# Mutating a nanobody against an AbrB/MazE/SpoVT family protein

The target was an AbrB/MazE/SpoVT family DNA-binding domain-containing protein from Chloroflexota: MERAHQTISGDGLQIPLPLMQRYGLQPGAQVVLELGVEGIRVLPALAHRAKIESRALRHLLRHLGDAVTIEARQREDAWRVTVFASDSLRPIGELIYDLAGDFLEKPSTPLETMRRRAVEVMGDQ

The starting nanobody was: QVKLEESGGGLVQAGGSLRLSCAASERAFRRATFAWFRQAPGAEREFVAVIMWADLEIYYADSVKGRFTISRDNAKVTVYLQMNNLKREDTAVYFCAVIDTGPSGRRIQFRIYWGQGTQVTVSS

The site included a target helix bearing Leu57 and Leu61, a loop around Asp66, and a strand from Val68 to Arg73. The binder's CDR3 paired with that strand through backbone hydrogen bonds, while CDR2 and framework residues met the helix. Numbering runs sequentially along each chain.

All structures and outcomes came from a prediction model, and none was measured. Each mutant was built on, and compared with, the baseline, meaning the best binder so far.

## Methionine 52 to glutamine, phenylalanine 110 to glutamate, isoleucine 112 to threonine

This mutant came out far behind in the prediction, with no reliable placement on the target. Met52 and Phe110 had covered target Leu57, and Ile112 had touched target Leu61. Making all three polar probably left this hydrophobic patch poorly matched.

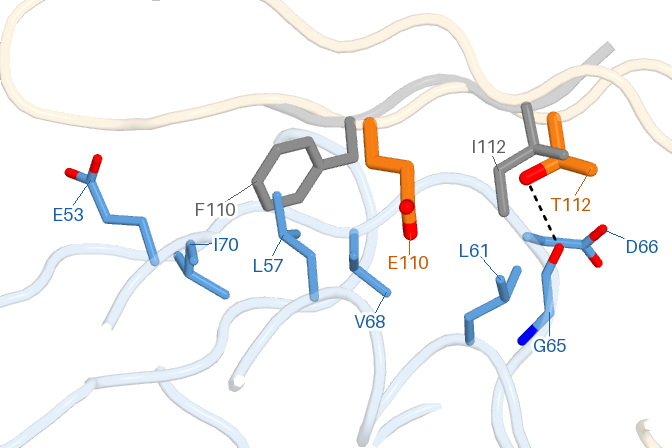
Phenylalanine 110 to glutamate and isoleucine 112 to threonine near target Leu57, Leu61 and Val68, with old side chains gray, new ones orange and target residues blue. Here and below, any dashes link polar atoms that lie close in one sampled model; the text counts only contacts that most of the models share.

## Isoleucine 99 to threonine, arginine 107 to aspartate

The prediction put this pair far behind and could not dock it confidently. Ile99 had contacted target Leu57 and Leu61, while Arg107 had formed a salt bridge with target Glu71. Lost hydrophobic surface and repulsion between the acids may both have contributed.

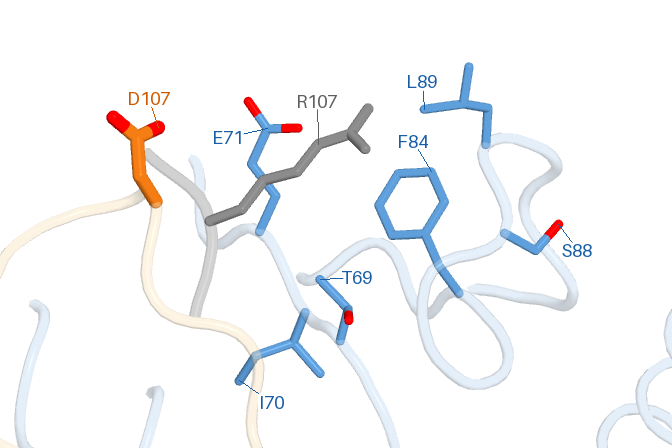
Arginine 107 to aspartate, overlaid on the baseline pose, near target Thr69, Glu71 and Phe84.

## Isoleucine 99 to tyrosine

Tyr99 came out behind, with its pose uncertain. The large, polar-tipped ring probably fitted poorly where isoleucine had nestled against target Leu57 and Leu61.

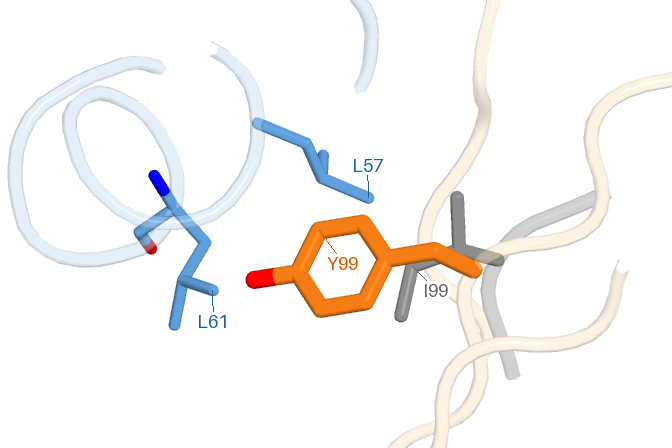
Isoleucine 99 to tyrosine beside target Leu57 and Leu61.

## Alanine 54 to leucine

Leu54 came out ahead in the prediction and entered the baseline. Neither side chain at this CDR2 position touched the target consistently, so the contacts did not explain the gain. Elsewhere, Ile112 picked up target Leu64, while Ile99 lost target Leu61 and packing and a hydrogen bond at target Asp66 lapsed.

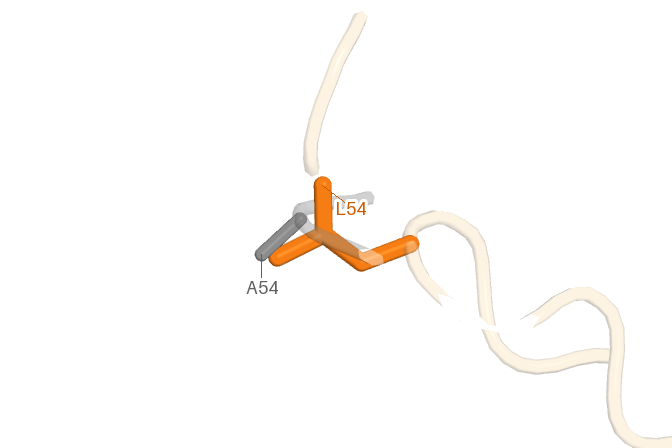
Alanine 54 to leucine, with no target residue near enough to draw.

## Arginine 107 to lysine, arginine 111 to leucine

The mutant finished about level and was not kept. Lys107 still lay against target Thr69, Glu71 and Phe84 without the salt bridge, suggesting that bridge was dispensable. Leu111, like the arginine, only grazed target Asp66 and Ala67.

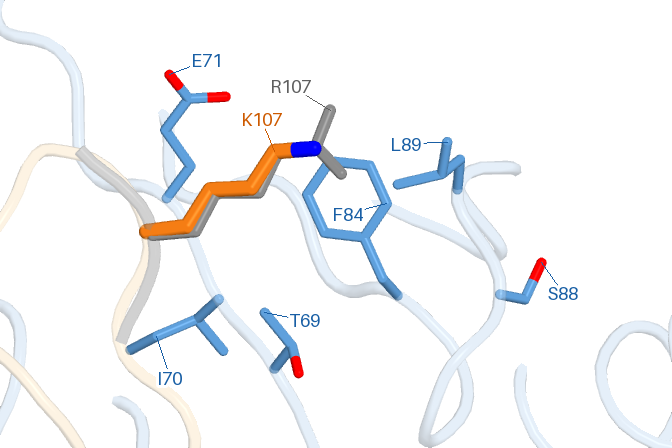
Arginine 107 to lysine near target Thr69, Glu71 and Phe84.

## Isoleucine 99 to proline, arginine 107 to lysine, phenylalanine 110 to tyrosine

Together these came out behind. Pro99 and Tyr110 retained their predecessors' contacts, and Lys107 again lacked the salt bridge. Proline's backbone constraint or a hydroxyl among target Leu57, Val68 and Ile70 might have been the cost, but the contacts did not settle it.

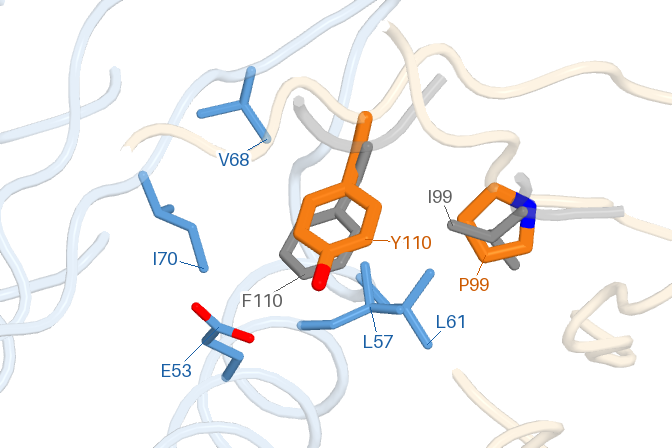
Phenylalanine 110 to tyrosine and isoleucine 99 to proline near target Leu57, Leu61, Val68 and Ile70.

## Phenylalanine 110 to leucine, isoleucine 112 to valine

The prediction placed this mutant behind. Leu110 no longer reached target Ile70, and Val112 kept target Leu64 but lost the backbone hydrogen bond to target Asp66. The smaller side chains plausibly filled the site less well.

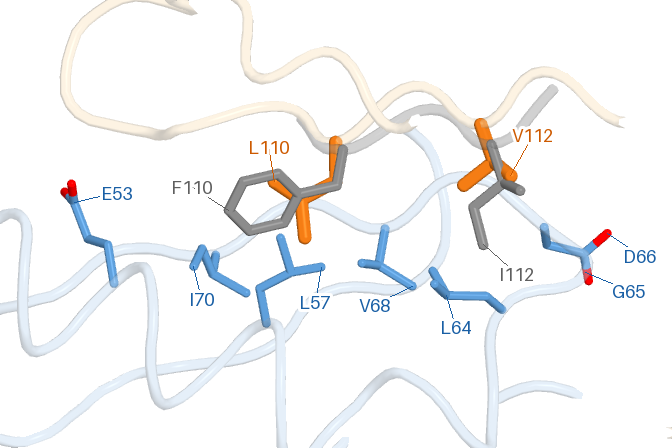
Phenylalanine 110 to leucine and isoleucine 112 to valine near target Leu57, Leu64, Asp66 and Ile70.

## Valine 50 to methionine, arginine 106 to tryptophan

This pair came out far behind, without a trustworthy pose. Val50 had rested on target Leu61, where methionine may have been too long. Tryptophan removed a positive charge near target Arg73, but any relief was evidently outweighed.

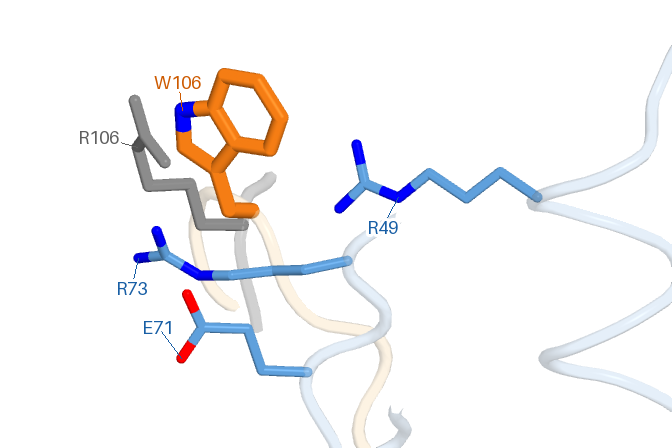
Arginine 106 to tryptophan, overlaid on the baseline pose, near target Arg49, Glu71 and Arg73.

## Arginine 107 to phenylalanine, isoleucine 108 to tyrosine, phenylalanine 110 to lysine

Here the prediction fell far behind and found no dependable complex. All three positions had lined the target strand. Lysine would put a charge where Phe110 had met target Leu57, Val68 and Ile70, a likely penalty, though the two new rings could share the blame.

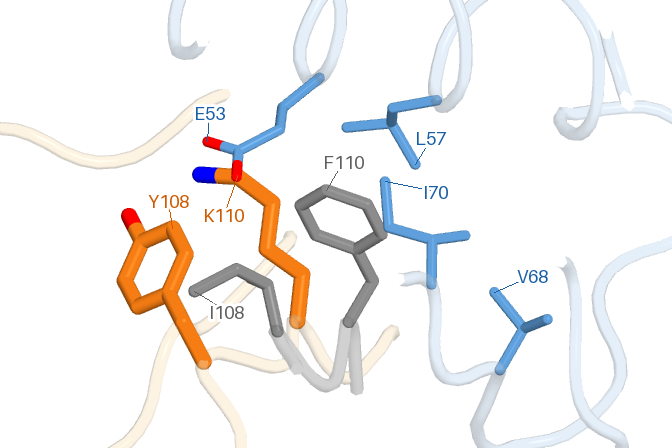
Phenylalanine 110 to lysine and isoleucine 108 to tyrosine, overlaid on the baseline pose, near target Glu53, Leu57, Val68 and Ile70.

## Glutamine 109 to arginine, arginine 111 to glutamine

The double mutant came out ahead and became the baseline. Arg109 replaced a hydrogen bond to target Asp87 with a salt bridge, and Gln111 hydrogen-bonded to the backbone of target Asp66, which arginine had only brushed. Either could have helped. Arg107 meanwhile traded its bridge to target Glu71 for a backbone contact at target Ser88.

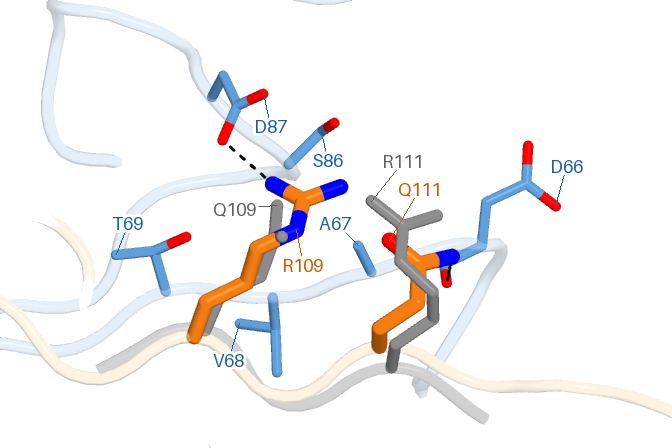
Glutamine 109 to arginine and arginine 111 to glutamine near target Asp66, Ala67 and Asp87.

## Isoleucine 108 to tyrosine, phenylalanine 110 to tyrosine, isoleucine 112 to valine

This combination landed far behind in the prediction. All three positions kept their contacts, and Tyr110 added a hydrogen bond to the backbone of target Glu53. However, binder Trp53 lost target Glu53, Ser54 and Leu57, suggesting that the added bulk displaced CDR2 from the helix.

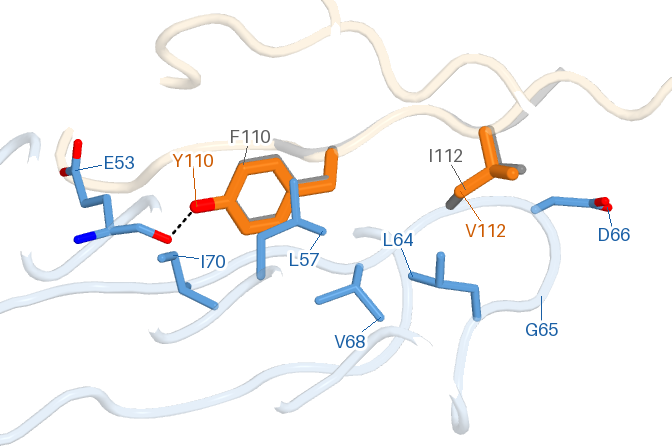
Phenylalanine 110 to tyrosine and isoleucine 112 to valine near target Glu53, Leu57, Asp66 and Val68.

## Isoleucine 108 to leucine

The prediction was essentially unchanged, and the baseline stayed. Leucine preserved the packing against target Glu53 and the backbone hydrogen bond to target Ile70, so branching seemed to matter little here.

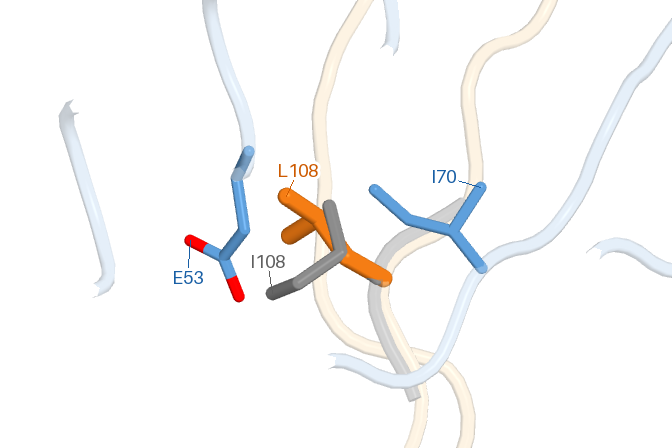
Isoleucine 108 to leucine beside target Glu53 and Ile70.

## Threonine 33 to alanine, isoleucine 108 to valine

These two came out behind. Val108 kept isoleucine's contacts, but Ala33 in CDR1 scarcely reached target Leu57, which threonine had pressed against, and binder Trp53 lost target Glu53. Thinner coverage of the helix was a plausible cause.

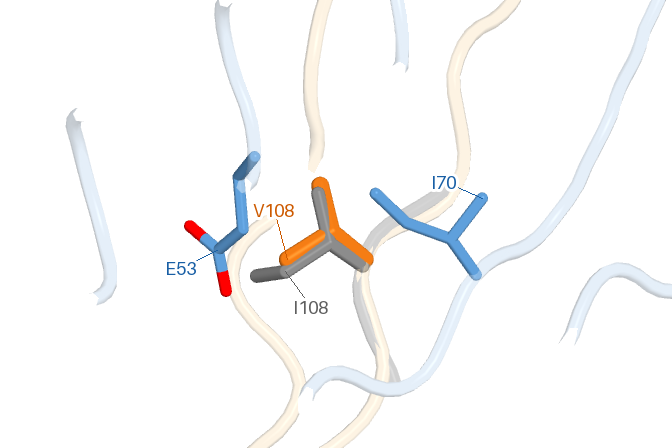
Isoleucine 108 to valine beside target Glu53 and Ile70.

## Methionine 52 to proline, arginine 107 to glutamate, isoleucine 112 to tryptophan

The mutant ended far behind, with no convincing pose. Proline removed a side chain spanning target Ser54, Leu57 and Arg58, glutamate brought an acid near target Glu71, and tryptophan may have crowded target Leu64 and Asp66. Their effects could not be separated.

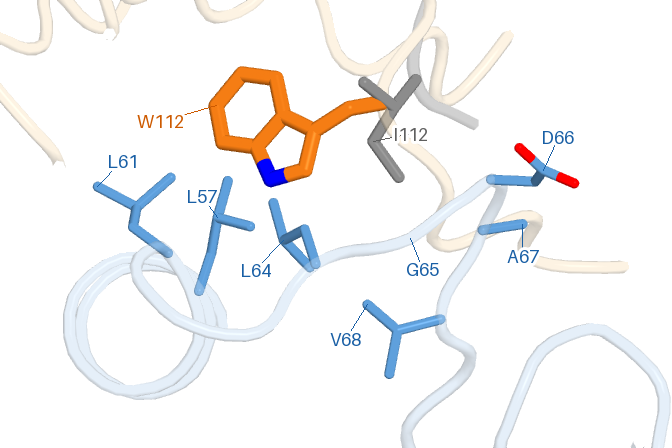
Isoleucine 112 to tryptophan, overlaid on the baseline pose, near target Leu61, Leu64 and Asp66.

## Glutamine 111 to lysine

Lys111 came out behind in the prediction. It lost glutamine's hydrogen bond to the backbone of target Asp66, and binder Phe37 and Ile112 lost target Leu61 and Leu64, respectively. Like arginine and leucine earlier, lysine merely skimmed the loop, suggesting that the amide suited it better.

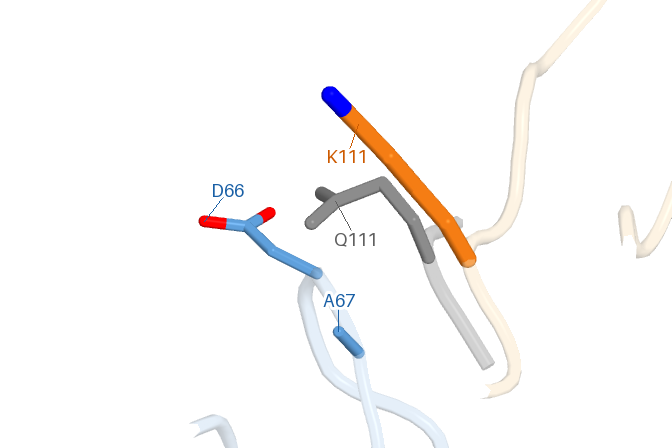
Glutamine 111 to lysine beside target Asp66 and Ala67.

## Arginine 107 to lysine, isoleucine 108 to valine, isoleucine 112 to proline

This mutant came out ahead and was kept. Lys107 lay across target Thr69, Glu71 and Phe84, and Val108 held its backbone bond to target Ile70 while leaving target Glu53. Pro112 settled against target Asp66 and Ala67, although the hydrogen bonds from binder positions 111 and 112 to Asp66 disappeared. Proline may have stiffened CDR3 favorably, but it was never tested alone.

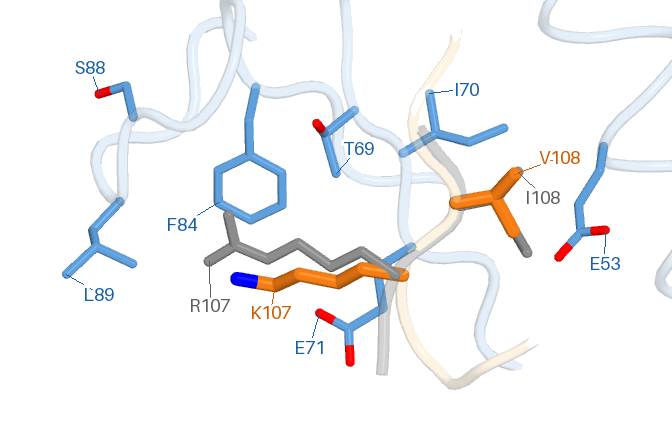
Arginine 107 to lysine and isoleucine 108 to valine near target Thr69, Ile70, Glu71 and Phe84.

## The resulting design and the target's preferences

The best design overall was: QVKLEESGGGLVQAGGSLRLSCAASERAFRRATFAWFRQAPGAEREFVAVIMWLDLEIYYADSVKGRFTISRDNAKVTVYLQMNNLKREDTAVYFCAVIDTGPSGRKVRFQPYWGQGTQVTVSS

It carried Leu54, Lys107, Val108, Arg109, Gln111 and Pro112, and came out far ahead of the start, with a confidently predicted interface. Leu54 now touched target Ala50, Lys51 and Ser54.

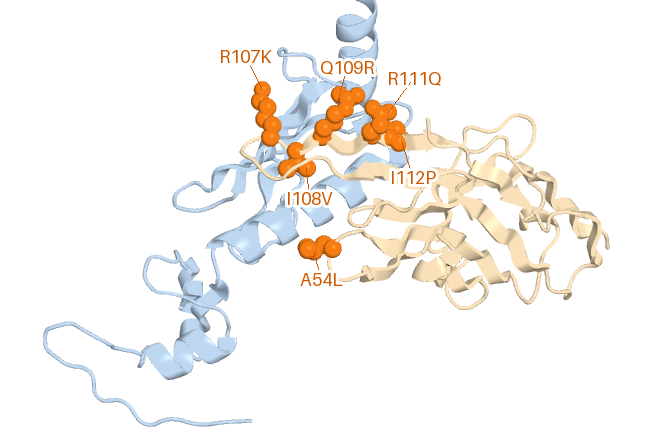
The final complex, with the target pale blue, the binder pale orange and the mutated side chains as orange spheres.

The predictions favored nonpolar cover over target Leu57 and Leu61, supplied by binder Phe37, Phe47, Val50, Met52, Ile99 and Phe110, with help from Thr33. They also favored CDR3 backbone pairing with target Val68 and Ile70, with phenylalanine at 110 and an aliphatic residue at 108. Around this core, the preferred binders had a long basic side chain at 107, arginine at 109 facing target Asp87, glutamine at 111, proline at 112 and leucine at 54.

The predictions argued against tyrosine at 99 and lysine at 111, each tested alone. From combined mutations, and so less certainly, they also disfavored acids at 107, replacements for Phe110, bulky rings at 108 or 112, and polar substitutions over the target's leucines.